Student: The target is the bacterial citrate lyase acyl carrier protein: MEIKQHALAGTLESSDVQIMIAPANNGISIDLISDVKKQFGKQIEATVRQVLAAYAIENADVQVIDKGALDLVIKARAIAVVERAIEAKDLNWEVL

The starting antibody Fv is: VH: EVQLVQSGAEVKKPGSSVKVSCKASGGTFRYYIISWVRQAPGQGLEWMGGIKLTRGTTNYAQKFQGRVTITADESTSTAYMELSSLRSEDTAVYYCARVSMYDLDIDIWGQGTLVTVSS VL: NFMLTQPHSVSESPGKTVTISCTRSSGNIGSGGAYWYQQRPGSAPTTVIYRDNNRPSGVPDRFSGSIDSSSNSASLTISGLKTEDEADYYCQSLGNSFIPTVFGGGTKLTVL

Predicted structure:
Amino acid sequence: MEIKQHALAGTLESSDVQIMIAPANNGISIDLISDVKKQFGKQIEATVRQVLAAYAIENADVQVIDKGALDLVIKARAIAVVERAIEAKDLNWEVL
Amino acid sequence: EVQLVQSGAEVKKPGSSVKVSCKASGGTFRYYIISWVRQAPGQGLEWMGGIKLTRGTTNYAQKFQGRVTITADESTSTAYMELSSLRSEDTAVYYCARVSMYDLDIDIWGQGTLVTVSS
Amino acid sequence: NFMLTQPHSVSESPGKTVTISCTRSSGNIGSGGAYWYQQRPGSAPTTVIYRDNNRPSGVPDRFSGSIDSSSNSASLTISGLKTEDEADYYCQSLGNSFIPTVFGGGTKLTVL
């Protein structure tokens, strides 16, 4: 599947994560802003990459702003943002 | 309170270069995009390019590709736009603007820098 | 690459409502979002709407934005027009990446 449009999921509130995604043409690039980037940055990025891989997304610019979200929240927001960006509005599924 | 303060007006000859500075004061620099926009007299706004400060990644409008260079110095919280091979049609007010990576709002515009290109 | 098309001018009387359109030539305007700027002569632009219908602090709620996906257009609506609203208005949208890039040609609003 391909990222066709800009999309956003989540919020900047405590314990949430905001994920934005945009079309790209040279692989996956993830910008992470998190107060816990040094300790958990690799895990946060890995969760986002796993979701992209599940949708077979090979090209995307991704921005992640983490406000202390649990991994399950990060996964849910990543799924939501990808579904919005591929225009999958008829699909009512989220992986928990 | 955060402000973007640009360098002063310049008069240039055709074929030369100009380098305009844009200094952020009173705030953080890192999680922003600095965008450069110009406006010729009596004309509309024209996007020239921008720099994402988290990675130093630049994007340029195709019209300016090869003539514009955008840089930033995090230690001084200053972005720069250099336009080379100046022509009379490059006479314009040059603005910097800050785009928040948090909400993609353009929250601050610089005061503008008039660049006049004349022989 | 895309273009944004605005009317060259609009006019309306004080107290009335005006709508300024912005049509995107390619790509989904709902995806790129719409930004709106007010510029008075001799001044830097100021943001009145960002990403669809968000107002910066200090912008009155009589300024609103909307997206019409069927026409691939955005609109700035100004209700209760005041003479101080007389200005040039520019739309802008995101390109690839997260950078607002292309501007519309601008619309001169006259309040008669």
């Amino acid at each position: 599947m391909e990222i066709k449009q800009h999309a956003l999921a989540g919020t900047l509130e405590s314990s949430d994560v905001q994920i934005m995604i945009a079309p790209a043409n040279n692989g996956i690039s993830i910008d992470l802003i998190s107060d816990v980037k040094k300790q958990f940055g690799k895990q946060i990025e890995a969760t986002v990459r796993q979701v992209l891989a599940a949708y077979a997304i090979e090209n995307a610019d991704v921005q992640v702003i983490d406000k202390g979200a649990l991994d399950l929240v990060i996964k849910a927001r990543a799924i939501a943002v990808v579904e919005r960006a591929i225009e999958a509005k008829d699909l009512n599924w989220e992986v928990l | 309170e955060v402000q973007l303060v640009q360098s002063g007006a310049e008069v240039k000859k055709p074929g030369s270069s100009v380098k305009v500075s844009c200094k952020a004061s009173g705030g953080t620099f890192r999680y922003y995009i600095i965008s450069w926009v110009r406006q010729a007299p009596g004309q509309g706004l024209e996007w020239m390019g921008g720099i994402k400060l988290t990675r130093g990644t630049t994007n340029y409008a195709q019209k300016f590709q090869g003539r514009v260079t955008i840089t930033a110095d995090e230690s001084t919280s200053t972005a720069y736009m250099e336009l080379s091979s100046l022509r009379s049609e490059d006479t314009a007010v040059y603005y910097c603007a800050r785009v928040s990576m948090y909400d993609l709002d353009i929250d601050i515009w610089g005061q503008g820098t008039l660049v006049t290109v004349s022989s | 690459n895309f273009m944004l098309t605005q009317p060259h001018s609009v006019s309306e009387s004080p107290g009335k409502t005006v709508t300024i359109s912005c049509t995107r030539s390619s790509g989904n305007i709902g995806s790129g979002g719409a930004y709106w700027y007010q510029q008075r002569p001799g001044s830097a632009p100021t943001t009145v709407i960002y990403r669809d219908n968000n107002r910066p602090s200090g912008v009155p709620d009589r300024f609103s934005g909307s997206i019409d996906s069927s026409s691939n257009s955005a609109s700035l609506t100004i209700s209760g027009l005041k003479t101080e609203d007389e200005a040039d208005y520019y739309c802008q949208s995101l390109g690839n990446s997260f950078i607002p890039t292309v501007f519309g040609g601008g619309t001169k609003l006259t309040v008669l």

Tutor: All structures and binding effects here are computed estimates, which only experiments could confirm.

Student: With each chain numbered sequentially, H: for heavy, L: for light and no prefix for the target, what do H:Tyr31→Asn and L:Pro100→Ala do?

Tutor: Predicted binding is improved, and both enter the working design. In CDR-H1, H:Asn31 rests against target Ile33 as the larger tyrosine did. L:100 has no lasting target contact either way, and L:Ser97 loses a hydrogen bond to Asp61. These contacts don't explain the gain.

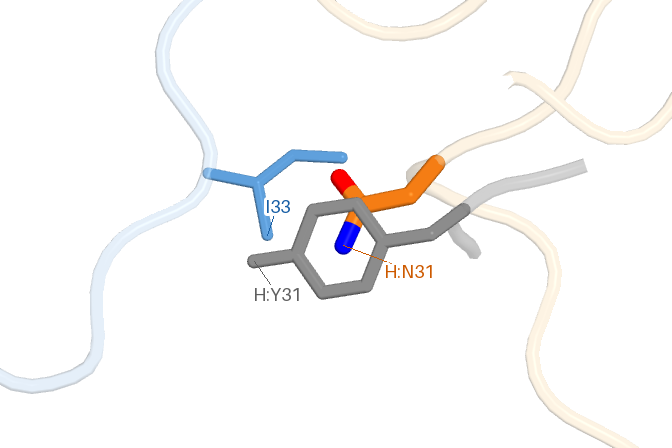
H:Tyr31→Asn beside target Ile33, with the old side chain gray, the new one orange and the target blue. The close-ups each come from a single predicted structure, whose polar contacts are dashed; the description keeps to bonds found in a majority of the models.

Student: What about H:Thr54→Gln with H:Arg55→Gly?

Tutor: That pair ranks far worse and is dropped. In CDR-H2, H:Thr54 hydrogen-bonds to target Asp31, while H:Arg55 lies against Asp31 and bonds to the Ile30 backbone. The variant cannot be placed reliably. Removing a positive side chain beside an acidic residue may hurt, as may lengthening its hydrogen-bonding neighbor.

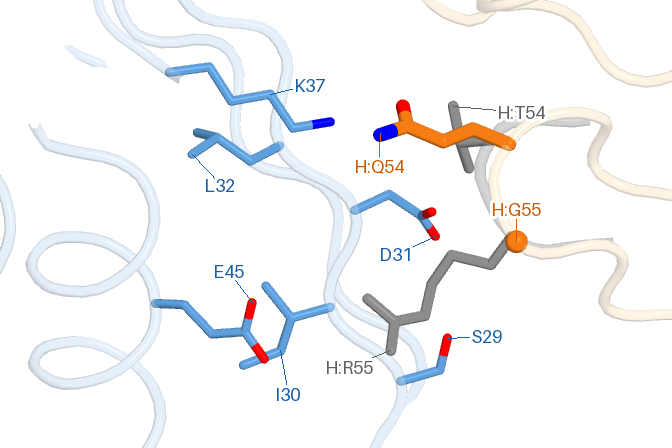
H:Thr54→Gln and H:Arg55→Gly, overlaid on the earlier pose near target Ser29, Ile30 and Asp31.

Student: How do L:Gly30→Met and L:Phe98→Arg fare?

Tutor: Predicted binding is sharply reduced, so neither is kept. L:Gly30 makes no stable contact, but L:Phe98 in CDR-L3 nestles among target His6, Met20, Ile21, Ala22, Asp61, Val62 and Gln63. The variant's pose is uncertain, though a charged arginine plausibly suits that partly nonpolar patch less than an aromatic ring does.

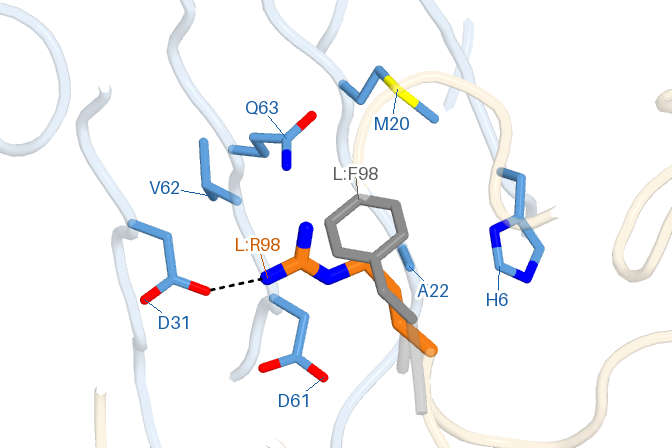
L:Phe98→Arg among target His6, Met20, Ala22, Asp61, Val62 and Gln63.

Student: And H:Lys52→Asn together with H:Tyr102→Gln?

Tutor: They rank much worse, and the working design stands. H:Lys52 forms salt bridges with target Asp31 and Asp61, and H:Tyr102 in CDR-H3 leans on Ile65. No dependable pose emerges for the variant. A short, neutral asparagine cannot make those salt bridges, which is a likely cost, but the glutamine could contribute too.

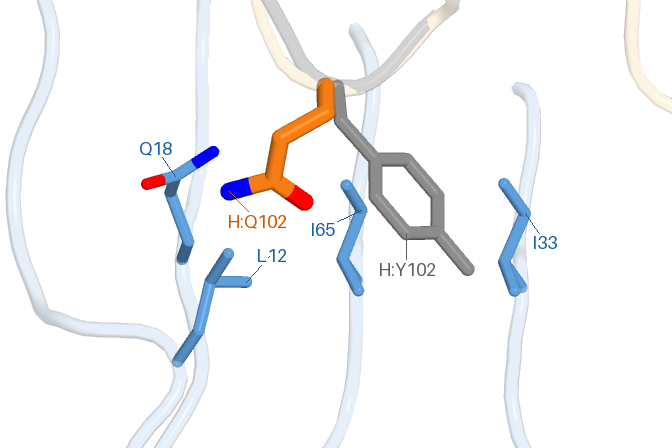
H:Tyr102→Gln, overlaid on the earlier pose near target Leu12, Gln18, Ile33 and Ile65.

Student: What happens with L:Gly30→Ile and L:Phe98→Asn?

Tutor: Predicted binding is reduced, and both are discarded. L:Gly30 has no steady contact to lose, whereas L:Phe98 has its broad packing and a backbone hydrogen bond to target Asp61. The new contacts can't be trusted, but a small polar amide probably cannot cover the surface the ring does.

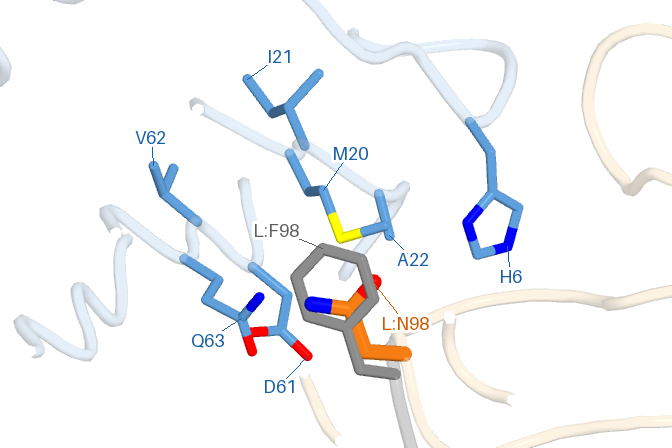
L:Phe98→Asn with target His6, Met20 to Ala22, and Asp61 to Gln63.

Student: Suppose the mutations are H:Tyr102→Arg and L:Ser31→His?

Tutor: The variant ranks worse and is set aside. Beforehand, H:Tyr102 touches target Ile65, and L:Ser31 in CDR-L1 hydrogen-bonds to the His6 backbone. Afterward the binding arrangement is unclear. A bulkier histidine might not fit where serine bonds, but this round cannot separate the two mutations.

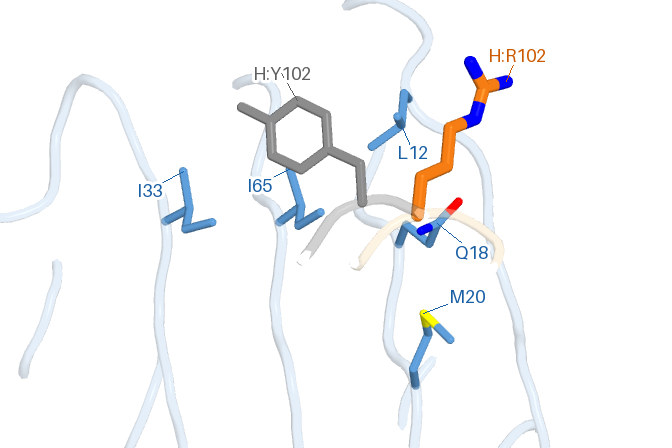
H:Tyr102→Arg near target Leu12, Gln18, Met20, Ile33 and Ile65.

Student: What does L:Ser97→Leu do alone?

Tutor: It greatly reduces predicted binding, so serine stays. L:Ser97 shares a backbone-to-backbone hydrogen bond with target Pro23, and the leucine variant has no convincing pose. Leucine has the same backbone atoms, so I infer that its bulk or its missing hydroxyl disturbs the loop right beside L:Phe98.

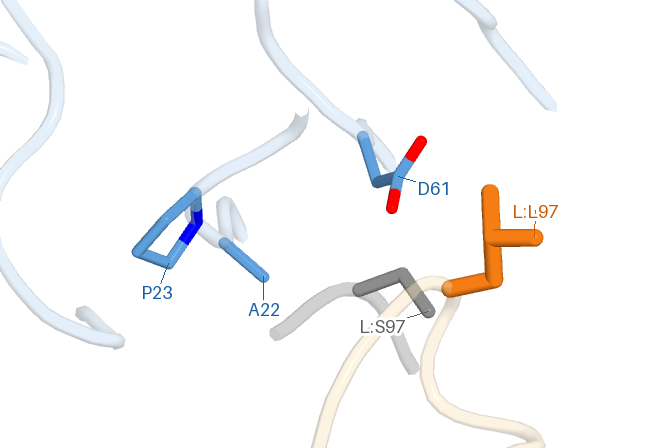
L:Ser97→Leu beside target Ala22, Pro23 and Asp61.

Student: How about H:Met101→Leu?

Tutor: This ranks better and joins the working design. Methionine packs against target Asp31 and Gln63, with a backbone hydrogen bond to Gln63; leucine retains that bond. Elsewhere, H:Lys52 gains a hydrogen bond to Gln63, and L:Ser97 loses its bond with Pro23. The shorter, branched side chain may give the lysine room to reach Gln63.

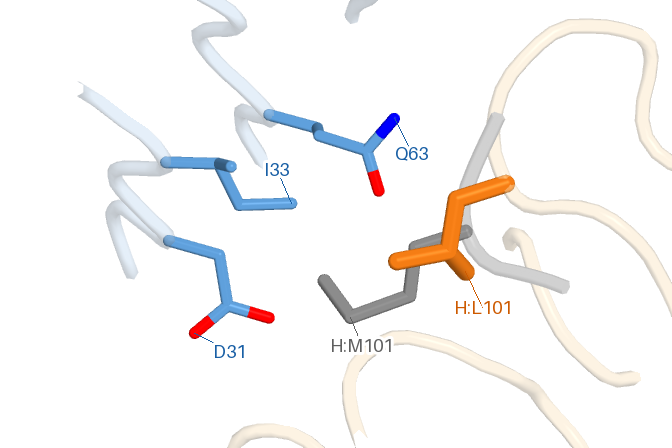
H:Met101→Leu near target Asp31, Ile33 and Gln63.

Student: What comes of H:Leu53→Pro?

Tutor: Predicted binding is reduced, and leucine is retained. Neither residue holds a contact with the target, yet both neighbors lose hydrogen bonds: H:Lys52 to Gln63 and H:Thr54 to Asp31. Proline restricts the backbone, so it probably bends CDR-H2 away from the shape those bonds need.

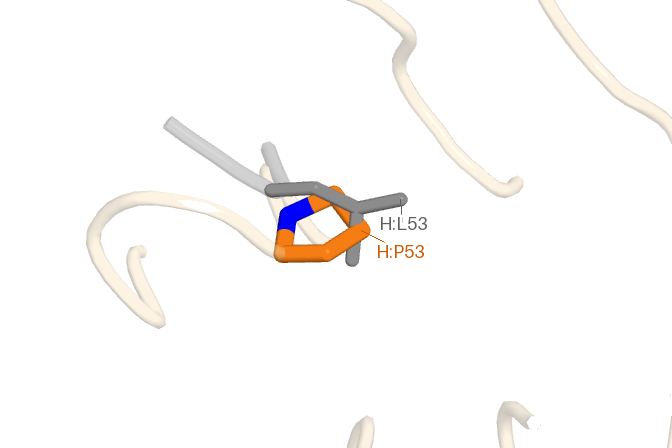
H:Leu53→Pro, with the earlier binder overlaid on the new pose and no target residue near enough to draw.

Student: Where does H:Thr54→Tyr with L:Phe98→Gln land?

Tutor: It ranks far worse, so neither carries forward. The mutations replace both the threonine bonded to target Asp31 and the ring covering the patch around Met20 and Val62. With no reliable new pose, either could be responsible, although every variant so far that alters either position has fallen behind.

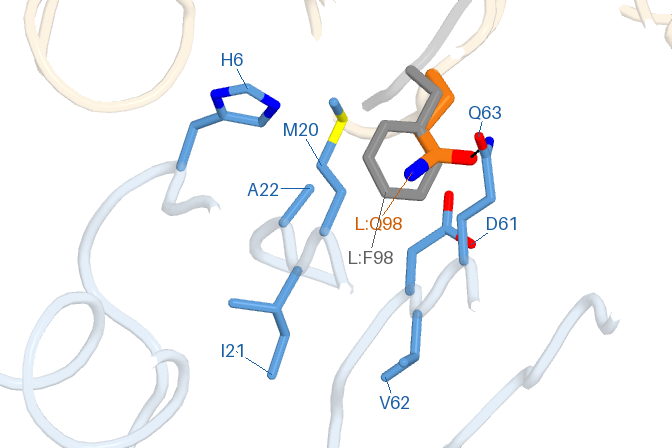
L:Phe98→Gln with target His6, Met20 to Ala22, and Asp61 to Gln63.

Student: What if H:Tyr102→Arg is paired with H:Asp105→Thr?

Tutor: Predicted binding is improved, and the working design takes both. Here H:Tyr102 lies against target Leu12 and Ile65; arginine keeps Leu12, gives up Ile65 and makes a backbone hydrogen bond to Gln18. H:105 has no persistent contact before or after. The same arginine appeared in a worse-ranking pair earlier, so its partner mutation or the changed background seems to matter.

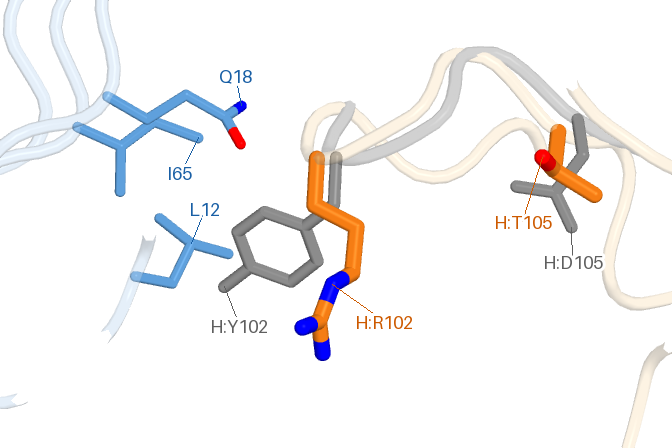
H:Tyr102→Arg and H:Asp105→Thr with target Leu12, Gln18 and Ile65.

Student: And H:Arg102→Leu with H:Asp103→Tyr?

Tutor: That ranks much worse and is not adopted. H:102 loses its contacts with target Leu12 and Gln18 and merely grazes Ile65. H:Asp103 only brushed Met20, whereas tyrosine presses against Leu8 and Gln18 and hydrogen-bonds to Gln18. L:Phe98 also gains contact with His6. Perhaps the large tyrosine shifts CDR-H3, but the added contacts clearly don't guarantee a better ranking.

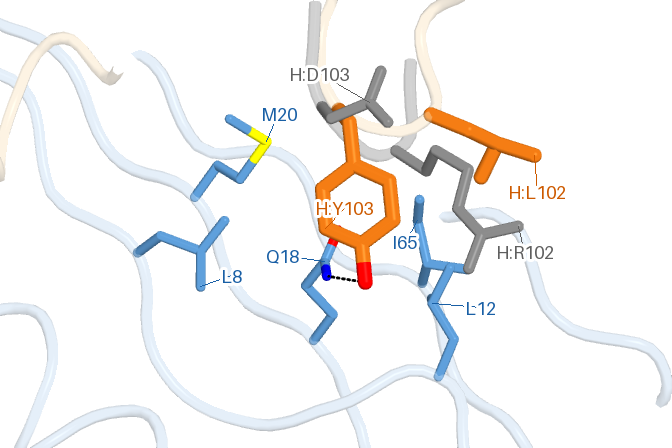
H:Arg102→Leu and H:Asp103→Tyr near target Leu8, Leu12, Gln18, Met20 and Ile65.

Student: What is the effect of L:Asn96→Asp?

Tutor: Predicted binding is essentially unchanged, and asparagine remains. Both residues only skim target His6, Ala22 and Pro23. They are similar in shape, and such a loose contact seems indifferent to the added negative charge.

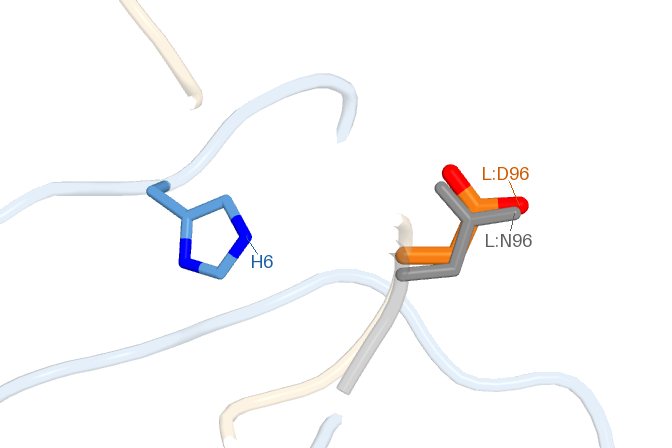
L:Asn96→Asp beside target His6.

Student: How does H:Arg102→Gly with L:Asn96→Gln compare?

Tutor: It ranks about the same, leaving the working design as it is. Glycine loses the packing against target Leu12 but preserves the backbone bond to Gln18. L:Gln96 goes from glancing contacts to a backbone hydrogen bond with His6. Either the backbone matters more than the side chain at H:102, or the two mutations offset each other.

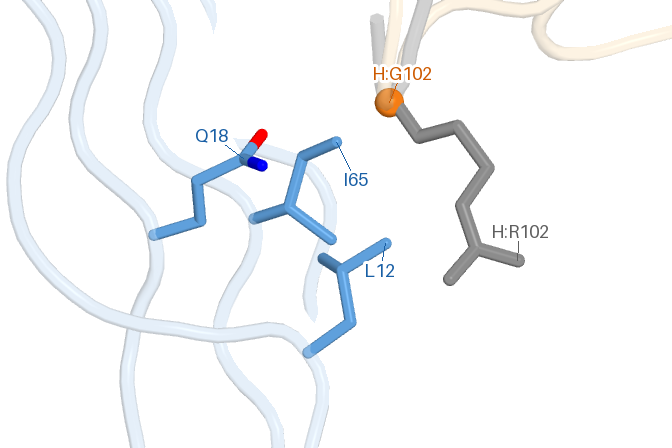
H:Arg102→Gly near target Leu12, Gln18 and Ile65.

Student: What about L:Ser31→Gly and L:Gly32→Asn?

Tutor: The pair ranks better, and both are kept. L:Ser31 sat against target Gln5 and hydrogen-bonded to the His6 backbone. L:Asn32 now takes over both roles from a position that had no steady contact, while L:Gly31 only brushes those residues. L:Asn28 also gains a hydrogen bond to Gln5. Moving the flexible glycine and the polar side chain may let CDR-L1 fit more comfortably.

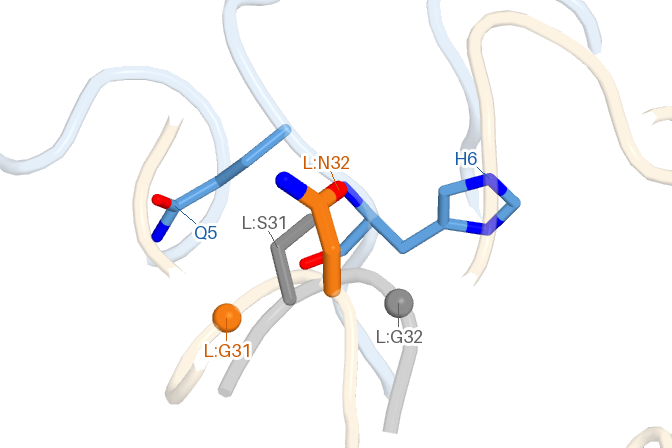
L:Ser31→Gly and L:Gly32→Asn beside target Gln5 and His6.

Student: And H:Lys52→His?

Tutor: Predicted binding is strongly reduced, so lysine stays. Its salt bridge to target Asp31 and hydrogen bond to Gln63 give way to a faint touch on Asp31. Also lost are the hydrogen bonds from H:Thr54 to Asp31 and H:Arg55 to Ser29, and packing between H:Leu101 and Gln63. H:Arg55 gains salt bridges to Asp31 and Asp61, apparently without compensating. Histidine, shorter and mostly neutral, likely lacks the reach and charge this site needs.

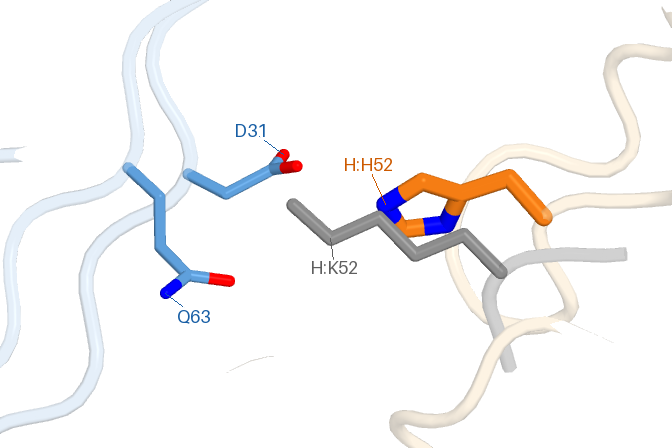
H:Lys52→His with target Asp31 and Gln63.

Student: Which design comes out best overall?

Tutor: The working design carrying H:Tyr31→Asn, H:Met101→Leu, H:Tyr102→Arg, H:Asp105→Thr, L:Ser31→Gly, L:Gly32→Asn and L:Pro100→Ala. It ranks far better than the start, and its interface is confidently predicted. Its sequence is: VH: EVQLVQSGAEVKKPGSSVKVSCKASGGTFRNYIISWVRQAPGQGLEWMGGIKLTRGTTNYAQKFQGRVTITADESTSTAYMELSSLRSEDTAVYYCARVSLRDLTIDIWGQGTLVTVSS VL: NFMLTQPHSVSESPGKTVTISCTRSSGNIGGNGAYWYQQRPGSAPTTVIYRDNNRPSGVPDRFSGSIDSSSNSASLTISGLKTEDEADYYCQSLGNSFIATVFGGGTKLTVL

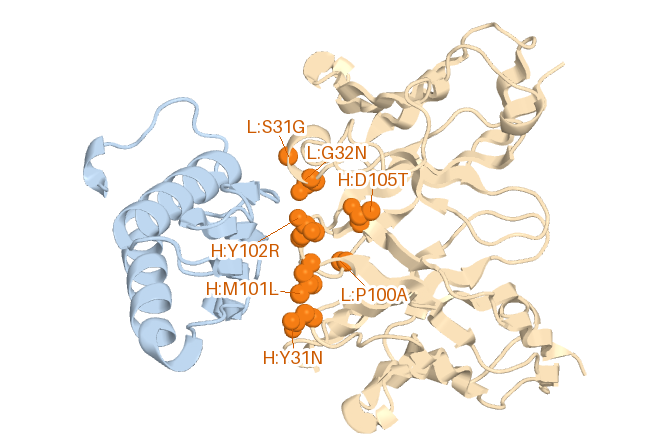
The whole final complex, with the target pale blue, the binder pale orange and side chains that differ from the start as orange spheres.

Student: So what does this target want from a binder?

Tutor: The predictions favor a long, positive lysine at H:52, reaching target Asp31 and Gln63, with H:Thr54 and H:Arg55 adding hydrogen bonds along Ser29 to Asp31. They also favor an aromatic ring at L:98, spanning the strands around Met20 and Val62, beside a small serine at L:97. The evidence for H:54, H:55 and L:98 comes only from paired mutations.

In CDR-H3, they prefer leucine to methionine at H:101, with backbone bonds from H:101 to Gln63 and H:102 to Gln18, while H:Leu104 covers Met20. The target's Gln5 and His6 suit polar partners such as L:Asn28 and L:Asn32. The predictions argue against histidine at H:52, proline at H:53, leucine at L:97, polar or charged replacements for L:Phe98, and H:Leu102 combined with H:Tyr103.